Substitutions in a nanobody against a Rhodobacterales DUF4242 protein

The surface that the nanobody covered on this DUF4242 domain-containing protein from Rhodobacterales was made of helices and their neighbouring loops, one of them rich in proline and serine. It mixed acidic and basic side chains with hydrophobic patches and exposed backbone.

Target sequence: MKHWLAIHTYSNNETKREWQSPPESGPSTDEEFIRIGTFKNAKCLQQWMGTEDFFFCHWKAETEDDIYQALKELGSDMTLQTVVYESHRFVSAYKLTGEEIAYPPFKPLSE

Starting nanobody: EVQLVESGGGLVQAGGSLRLSCVASGIPVRKYVMAWYRQPPGNERDWVATINGKRIKYADSVKGRFTVSRDNAKNTLYLQMNSLEPEDTATYYCWDQDRQIWGQGTLVTVSS

The two are predicted to dock like this:
């Protein structure tokens, strides 16, 4: 499976408030949160949420469509606009493997 | 101990209706993301519908025909299936997304 950086942008102030507030129902722990983001073909591995109008998620999936399907099944596509970018190199202090770092295929700068 | 038990499956003619129930124990259904999946004979499980808080989402193939609802007092999730087609023939499973657990399934057969 491949690694993906997802950029999620809130649809409006109401959805931003909803995402940034404790829910009436839904996950209260990191374990519950990760399980909710776990699907047959896609898994959310990390989330980085600050106070900006967007936040980031790290997904593992074969294709970007696997991620969009997961978001559809959660209903997150009703509150977020999402763009995903494949990440060919994944390095984390939380998961050291001792393997050589990967390099993405070279693409020359455009224009 | 968390358990999900589906019921209400059976044989129905095309154009007919059926309501499936999923009774949960050990968890309150109102709190968690719950879903219905189905496995047609000889195929993989397919997503049918999800209820997540106040939001409900449906697969395109069932939208307008199937309705998910929740009865929190009975701790039960429902799937109302209308205008059934032979392609809806499958074992239907209740799914708790938060706990990653399946029910045992209930068979629905739609005849022509």
């Amino acid at each position: 499976m491949k690694h993906w950086l997802a950029i999620h942008t809130y649809s409006n102030n109401e959805t931003k408030r909803e995402w940034q507030s404790p829910p009436e129902s839904g996950p209260s722990t990191d374990e519950e949160f990760i399980r909710i983001g776990t699907f047959k073909n896609a898994k959310c591995l990390q989330q980085w949420m600050g106070t900006e109008d967007f936040f980031f998620c790290h997904w593992k999936a074969e294709t970007e469509d696997d991620i969009y399907q997961a978001l559809k099944e959660l209903g997150s596509d009703m509150t977020l606009q999402t763009v995903v970018y494949e990440s060919h190199r994944f390095v984390s202090a939380y998961k050291l493997t001792g393997e050589e770092i990967a390099y993405p295929p070279f693409k020359p700068l455009s224009e | 101990e968390v358990q999900l038990v589906e019921s209400g499956g059976g044989l129905v003619q095309a154009g007919g209706s059926l309501r499936l129930s999923c009774v949960a124990s050990g968890i309150p259904v109102r709190k968690y993301v719950m879903a219905w999946y189905r496995q047609p004979p000889g195929n993989e499980r397919d997503w049918v519908a999800t209820i997540n808080g106040k939001r409900i989402k449906y697969a395109d193939s069932v939208k307008g025909r199937f309705t998910v609802s929740r009865d929190n007092a009975k701790n039960t999730l429902y799937l109302q299936m209308n205008s059934l087609e032979p392609e809806d023939t499958a074992t239907y499973y209740c799914w708790d997304q938060d706990r990653q657990i399946w029910g045992q399934g209930t068979l629905v057969t739609v005849s022509s």

All structures and effects described here were computed, and none was measured. Residues are numbered sequentially along each chain, without an antibody numbering scheme. Each mutant was compared with its parent, the best design up to that point.

K31L, in the nanobody's CDR1, was predicted to be harmless but brought no gain, and was not kept. K31 had made a backbone-to-backbone hydrogen bond with target G26, whereas leucine only grazed S25. New contacts from nanobody R30 to target S25 and from nanobody Y32 to target P23 may have offset the loss.

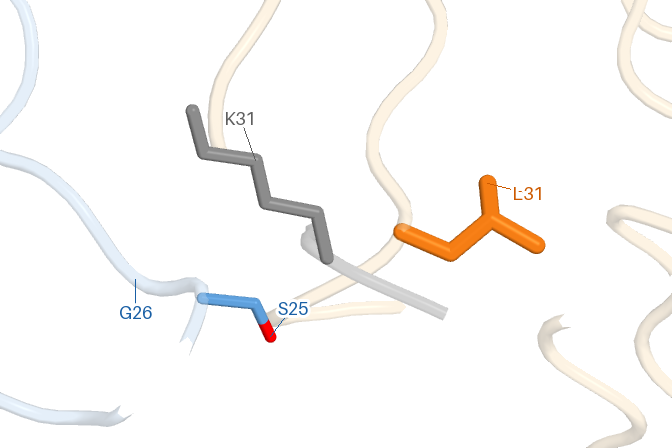
K31L beside target S25 and G26, with the old side chain in gray, the new one in orange and target residues in blue. Here and below, any dashes link polar atoms that lie close in one sampled model; the text goes by what most predictions agree on, which may be fewer bonds.

T50L, in CDR2, was predicted to destabilize the complex severely. The threonine had packed against target E73 and hydrogen-bonded to its backbone. The mutant could not be placed reliably on the target, so its contacts were unknown, but leucine is larger and has no hydroxyl, and either difference could have mattered.

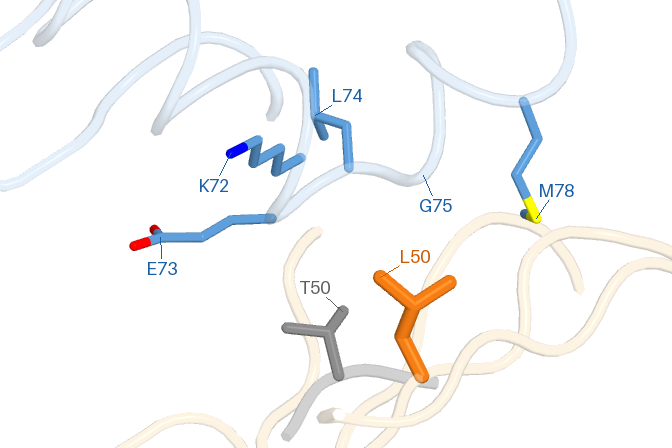
T50L with target K72, E73, L74, G75 and M78.

The CDR3 substitution R99E was predicted to be helpful. The arginine had formed a salt bridge with target E32 while lying close to the like charge of target R35. Glutamate paired with R35 instead, and nanobody K31 gained packing against target S25. Either charge faced one partner and one repelling neighbour here, so the pairing with R35 was presumably the better compromise. This mutant became the parent.

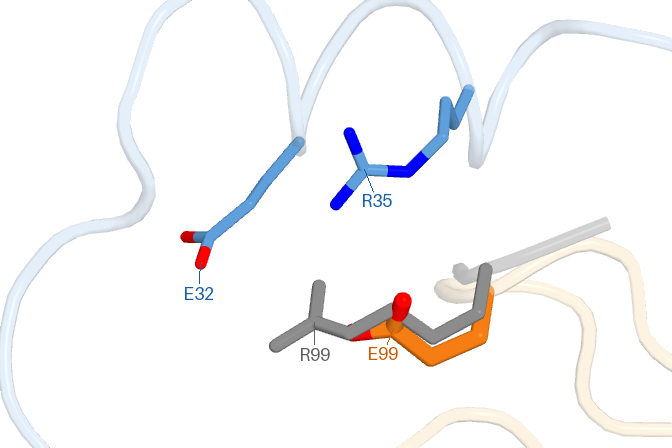
R99E with target E32 and R35.

D98V, next door, was predicted to stabilize the complex. Like the aspartate, valine packed on target I36 and hydrogen-bonded to R35 through its backbone, and it added packing against E32. A small hydrophobic side chain probably suited I36 better, and it also removed a negative charge near E32. V98 was carried forward alongside E99.

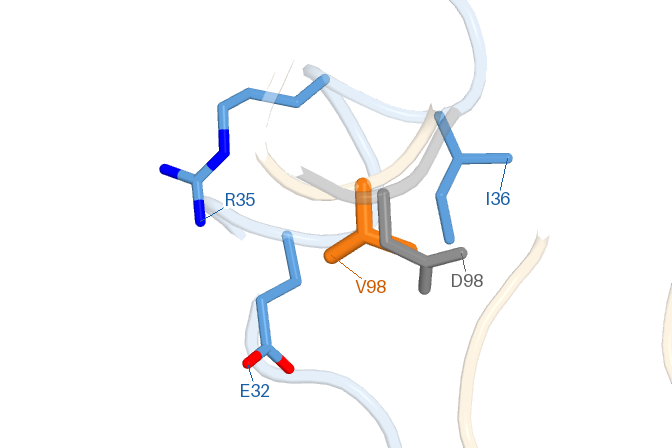
D98V with target E32, R35 and I36.

In CDR2, N52F was predicted to be very harmful. The asparagine had hydrogen-bonded to the backbone of target L74, and no dependable binding mode emerged with phenylalanine. The ring could not supply that bond and may have been too bulky.

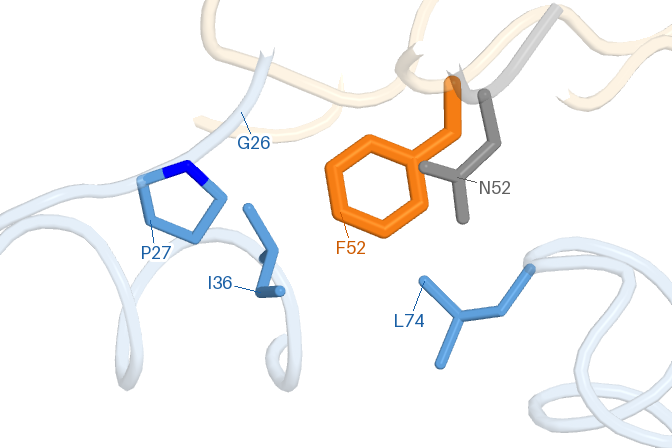
N52F with target G26, P27, I36 and L74.

G53R, one position along, was predicted to stabilize the complex. Glycine had made no consistent contact, while arginine hydrogen-bonded to the backbone of target E18, S21 and P22 and packed against E18 and P23. Its long side chain ends in several hydrogen-bond donors, a plausible match for a loop with exposed carbonyls. Elsewhere, nanobody Y32 gained packing on target P23 and I36, and nanobody T50 on target L74. The parent now carried R53, V98 and E99.

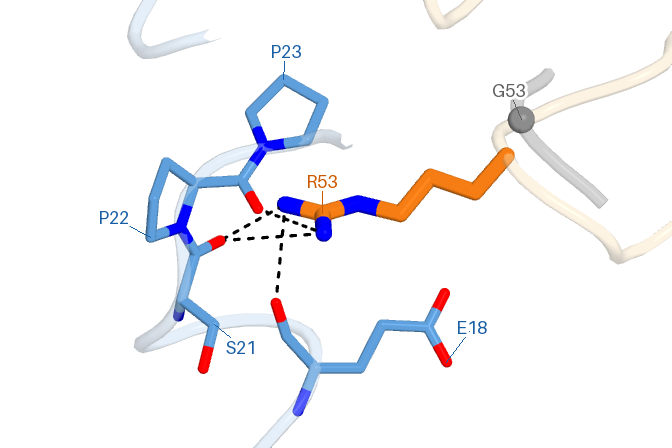
G53R with target E18, S21, P22 and P23.

Tried again on this parent, N52F was predicted to destabilize the complex greatly. With the asparagine that bonded to target L74 gone, the nanobody again had no reliable placement. The new arginine next door apparently could not compensate.

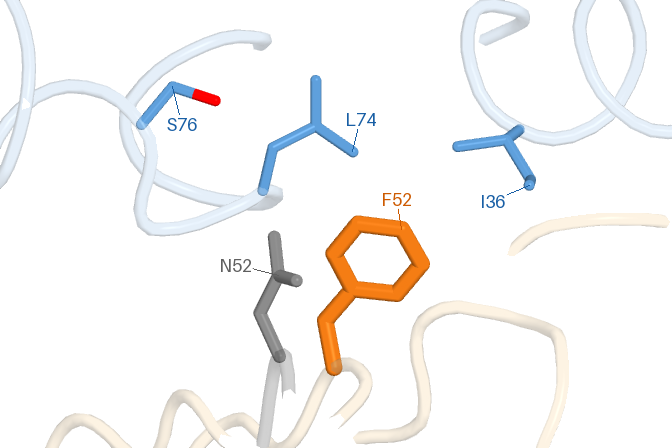
N52F in the R53 background, with target I36, L74 and S76.

For R53A, the predicted effect was harmful. Alanine lost the hydrogen bonds to target E18, S21 and P22 and only brushed P23, and new packing of nanobody K54 against E18 did not make up the difference. This suggested that the benefit of G53R had come from the arginine side chain, rather than simply from replacing a flexible glycine.

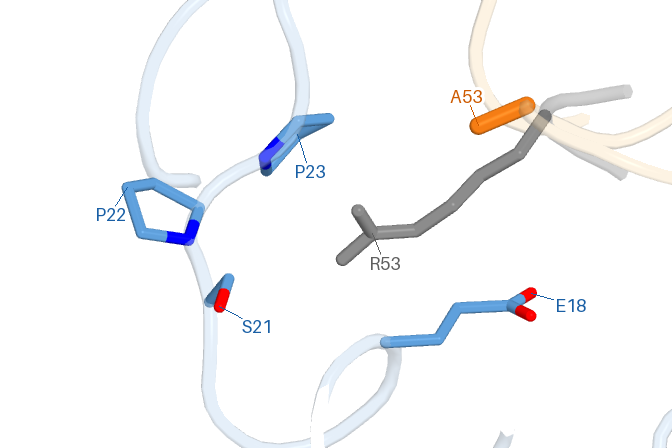
R53A with target E18, S21, P22 and P23.

Back in CDR3, V98K was predicted to be highly destabilizing. Valine had sat against target E32 and I36, with a backbone bond to R35. Lysine formed a salt bridge with E32, but reached over to pack on S25 and G26 and bond to the G26 backbone, and the nanobody shifted on the target. Its K31 and Y32 made new contacts around target E24 and S25, while Y32 left P23 and I36, and T50 lost its packing on L74. The salt bridge seemed a poor exchange for the parent's fit.

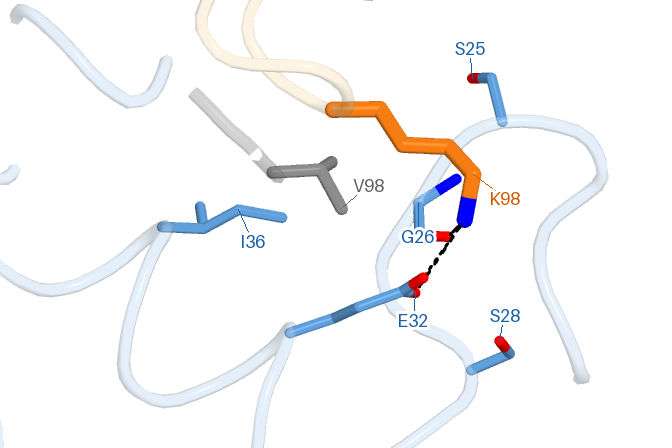
V98K with target S25, G26, S28, E32 and I36.

The CDR2 substitution R55Q was predicted to do great harm. R55 had formed a salt bridge with target E18 and rested on T79, and the mutant yielded no trustworthy arrangement. Glutamine is polar but shorter and neutral, so charge, reach or both were probably needed.

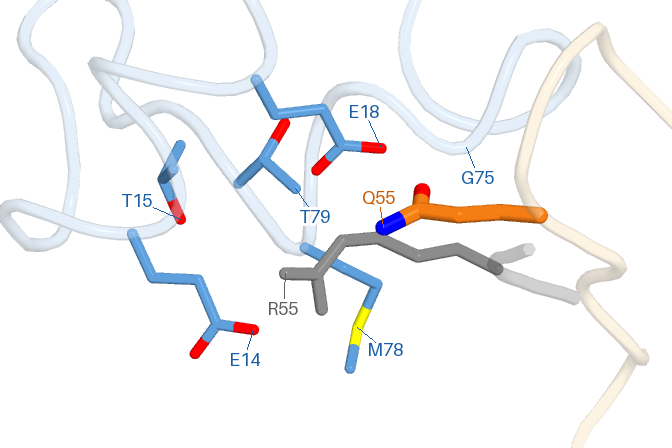
R55Q with target E14, T15, E18, G75, M78 and T79.

N52T was predicted to destabilize the complex sharply. Threonine made only marginal contact with target L74, where asparagine had bonded to the backbone. Nanobody Y32 moved from target P23 and I36 to S25, and R53 lost its bond to the E18 backbone. Since a small polar residue also fared badly, bulk alone could not explain this position, and the reach and geometry of the amide probably mattered.

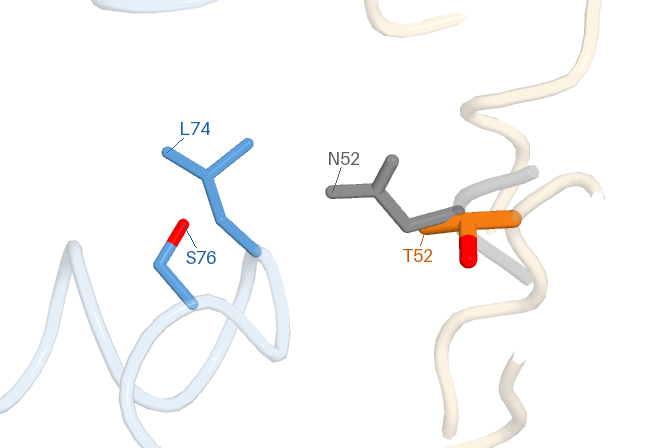
N52T with target L74 and S76.

I56P, also in CDR2, was predicted to be harmful. Both residues barely reached target M78, so direct contact did not explain it. Nanobody K31 and Y32 gained contacts along target S25 to P27, but in CDR2, T50 lost its packing on L74, R53 its bond to S21, and K57 its packing on G75. Proline restricts the backbone and may have displaced these neighbours.

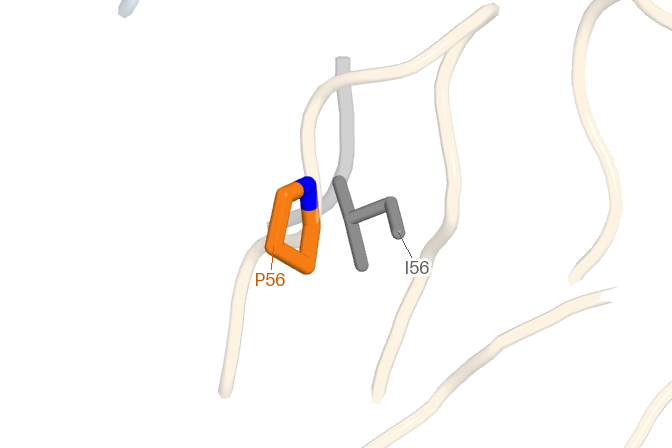
I56P, with no target residue close enough to be drawn.

In CDR1, V33T was predicted to be strongly destabilizing. The valine had only lightly touched target I36 and L74, yet the mutant could not be positioned with confidence. Such sparse contacts did not account for so large an effect, although a hydroxyl may have been unwelcome near those two hydrophobic residues.

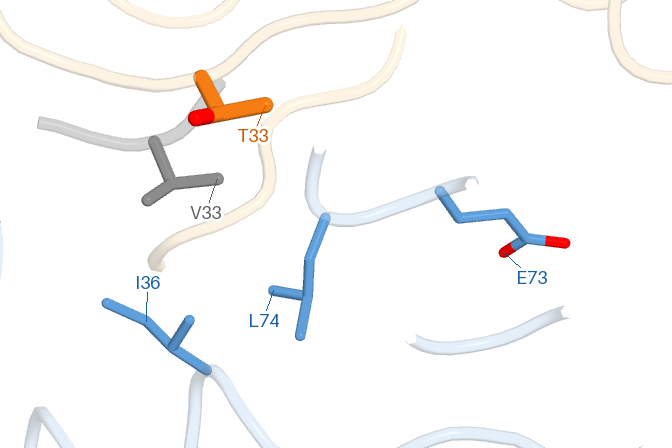
V33T with target I36, E73 and L74.

N52Y was predicted to be severely harmful. Like phenylalanine, tyrosine left no credible model of the complex. Its hydroxyl, at the far end of a large ring, was presumably no substitute for the asparagine's short bond to the target L74 backbone.

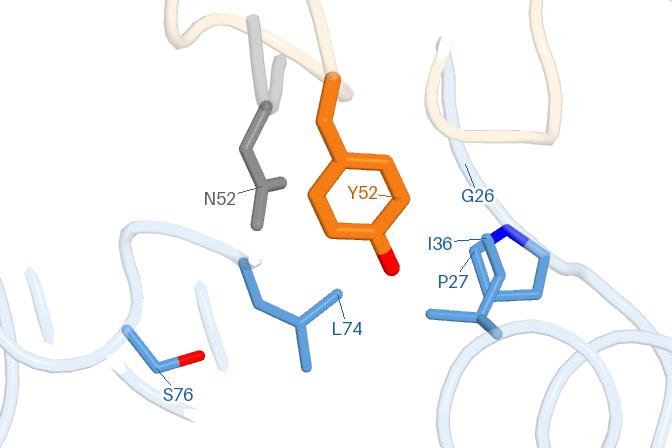
N52Y with target G26, P27, I36, L74 and S76.

R53L was predicted to destabilize the complex by a wide margin, and its binding mode was uncertain. Leucine could not reproduce the arginine's side-chain hydrogen bonds to the target backbone from E18 to P22. Alanine had lacked them too and cost less, so branched hydrophobic bulk may have carried a further penalty.

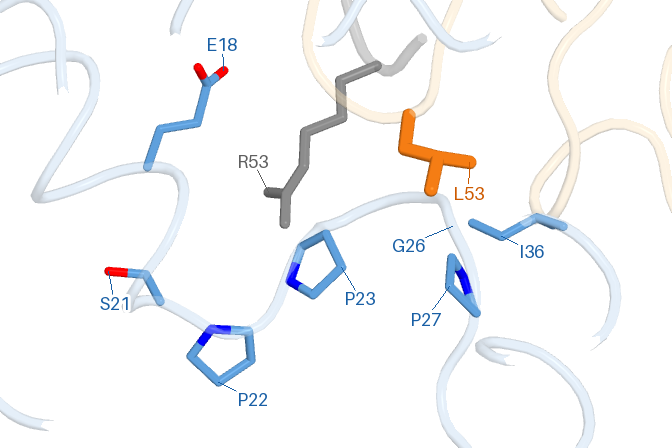
R53L with target E18, S21, P22, P23, G26, P27 and I36.

The CDR3 substitution Q97R was predicted to be very harmful. Arginine retained the glutamine's hydrogen bonds to the backbone of target I36 and T38 and its packing on F39. It lost the packing on I36, however, and nanobody Q100 lost its bond to the T38 backbone. These modest changes only partly explained the result; the longer, charged side chain may have fitted poorly against this hydrophobic patch.

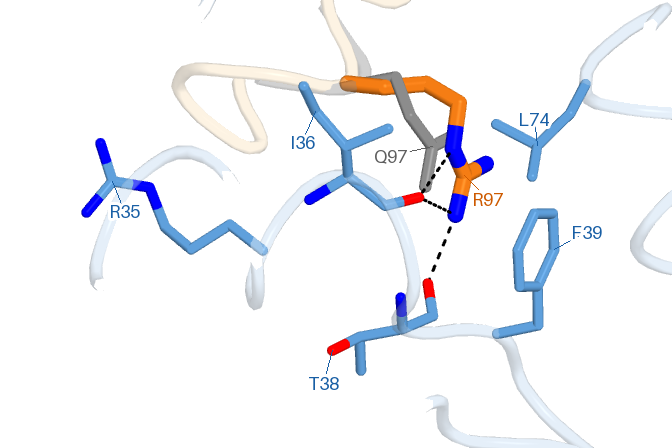
Q97R with target R35, I36, T38, F39 and L74.

The best design overall carried G53R, D98V and R99E. It had a confidently modelled interface and was predicted to form a much more stable complex than the starting nanobody.

Final nanobody: EVQLVESGGGLVQAGGSLRLSCVASGIPVRKYVMAWYRQPPGNERDWVATINRKRIKYADSVKGRFTVSRDNAKNTLYLQMNSLEPEDTATYYCWDQVEQIWGQGTLVTVSS

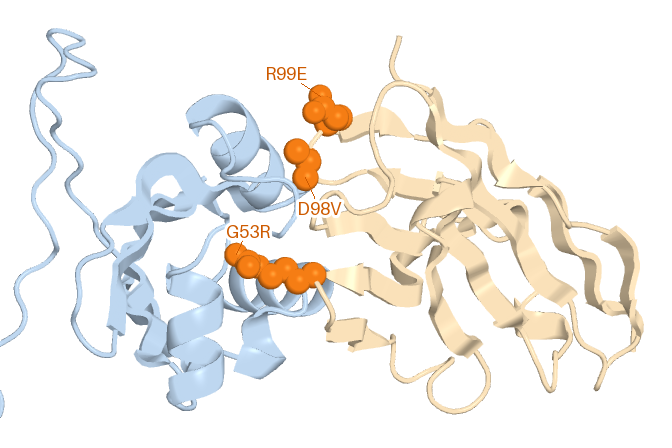
The whole final complex, with the target in pale blue, the nanobody in pale orange and the side chains changed from the start as orange spheres.

The predictions favored a binder that met this target's exposed backbone with well-placed polar side chains. In CDR2, that meant T50 against target E73, N52 against L74, and R53 reaching E18, S21 and P22, with R55 supplying a positive charge for E18. In CDR3, they favored neutral Q97 at target I36 to F39, a compact hydrophobic V98 on E32 and I36, and an acidic E99 facing R35.

Other nanobody residues contributed contacts but were never varied: Y32 on target P23 and I36, Y37 and W47 around E73, E44 paired with K40, K57 paired with D77, and Q100 on R35 and T38. Position 31 tolerated leucine. The predictions argued against leucine at 50, aromatic residues or threonine at 52, alanine or leucine at 53, glutamine at 55, and long basic side chains at 97 or 98. They also favored keeping V33 and I56, although neither made much direct contact with the target.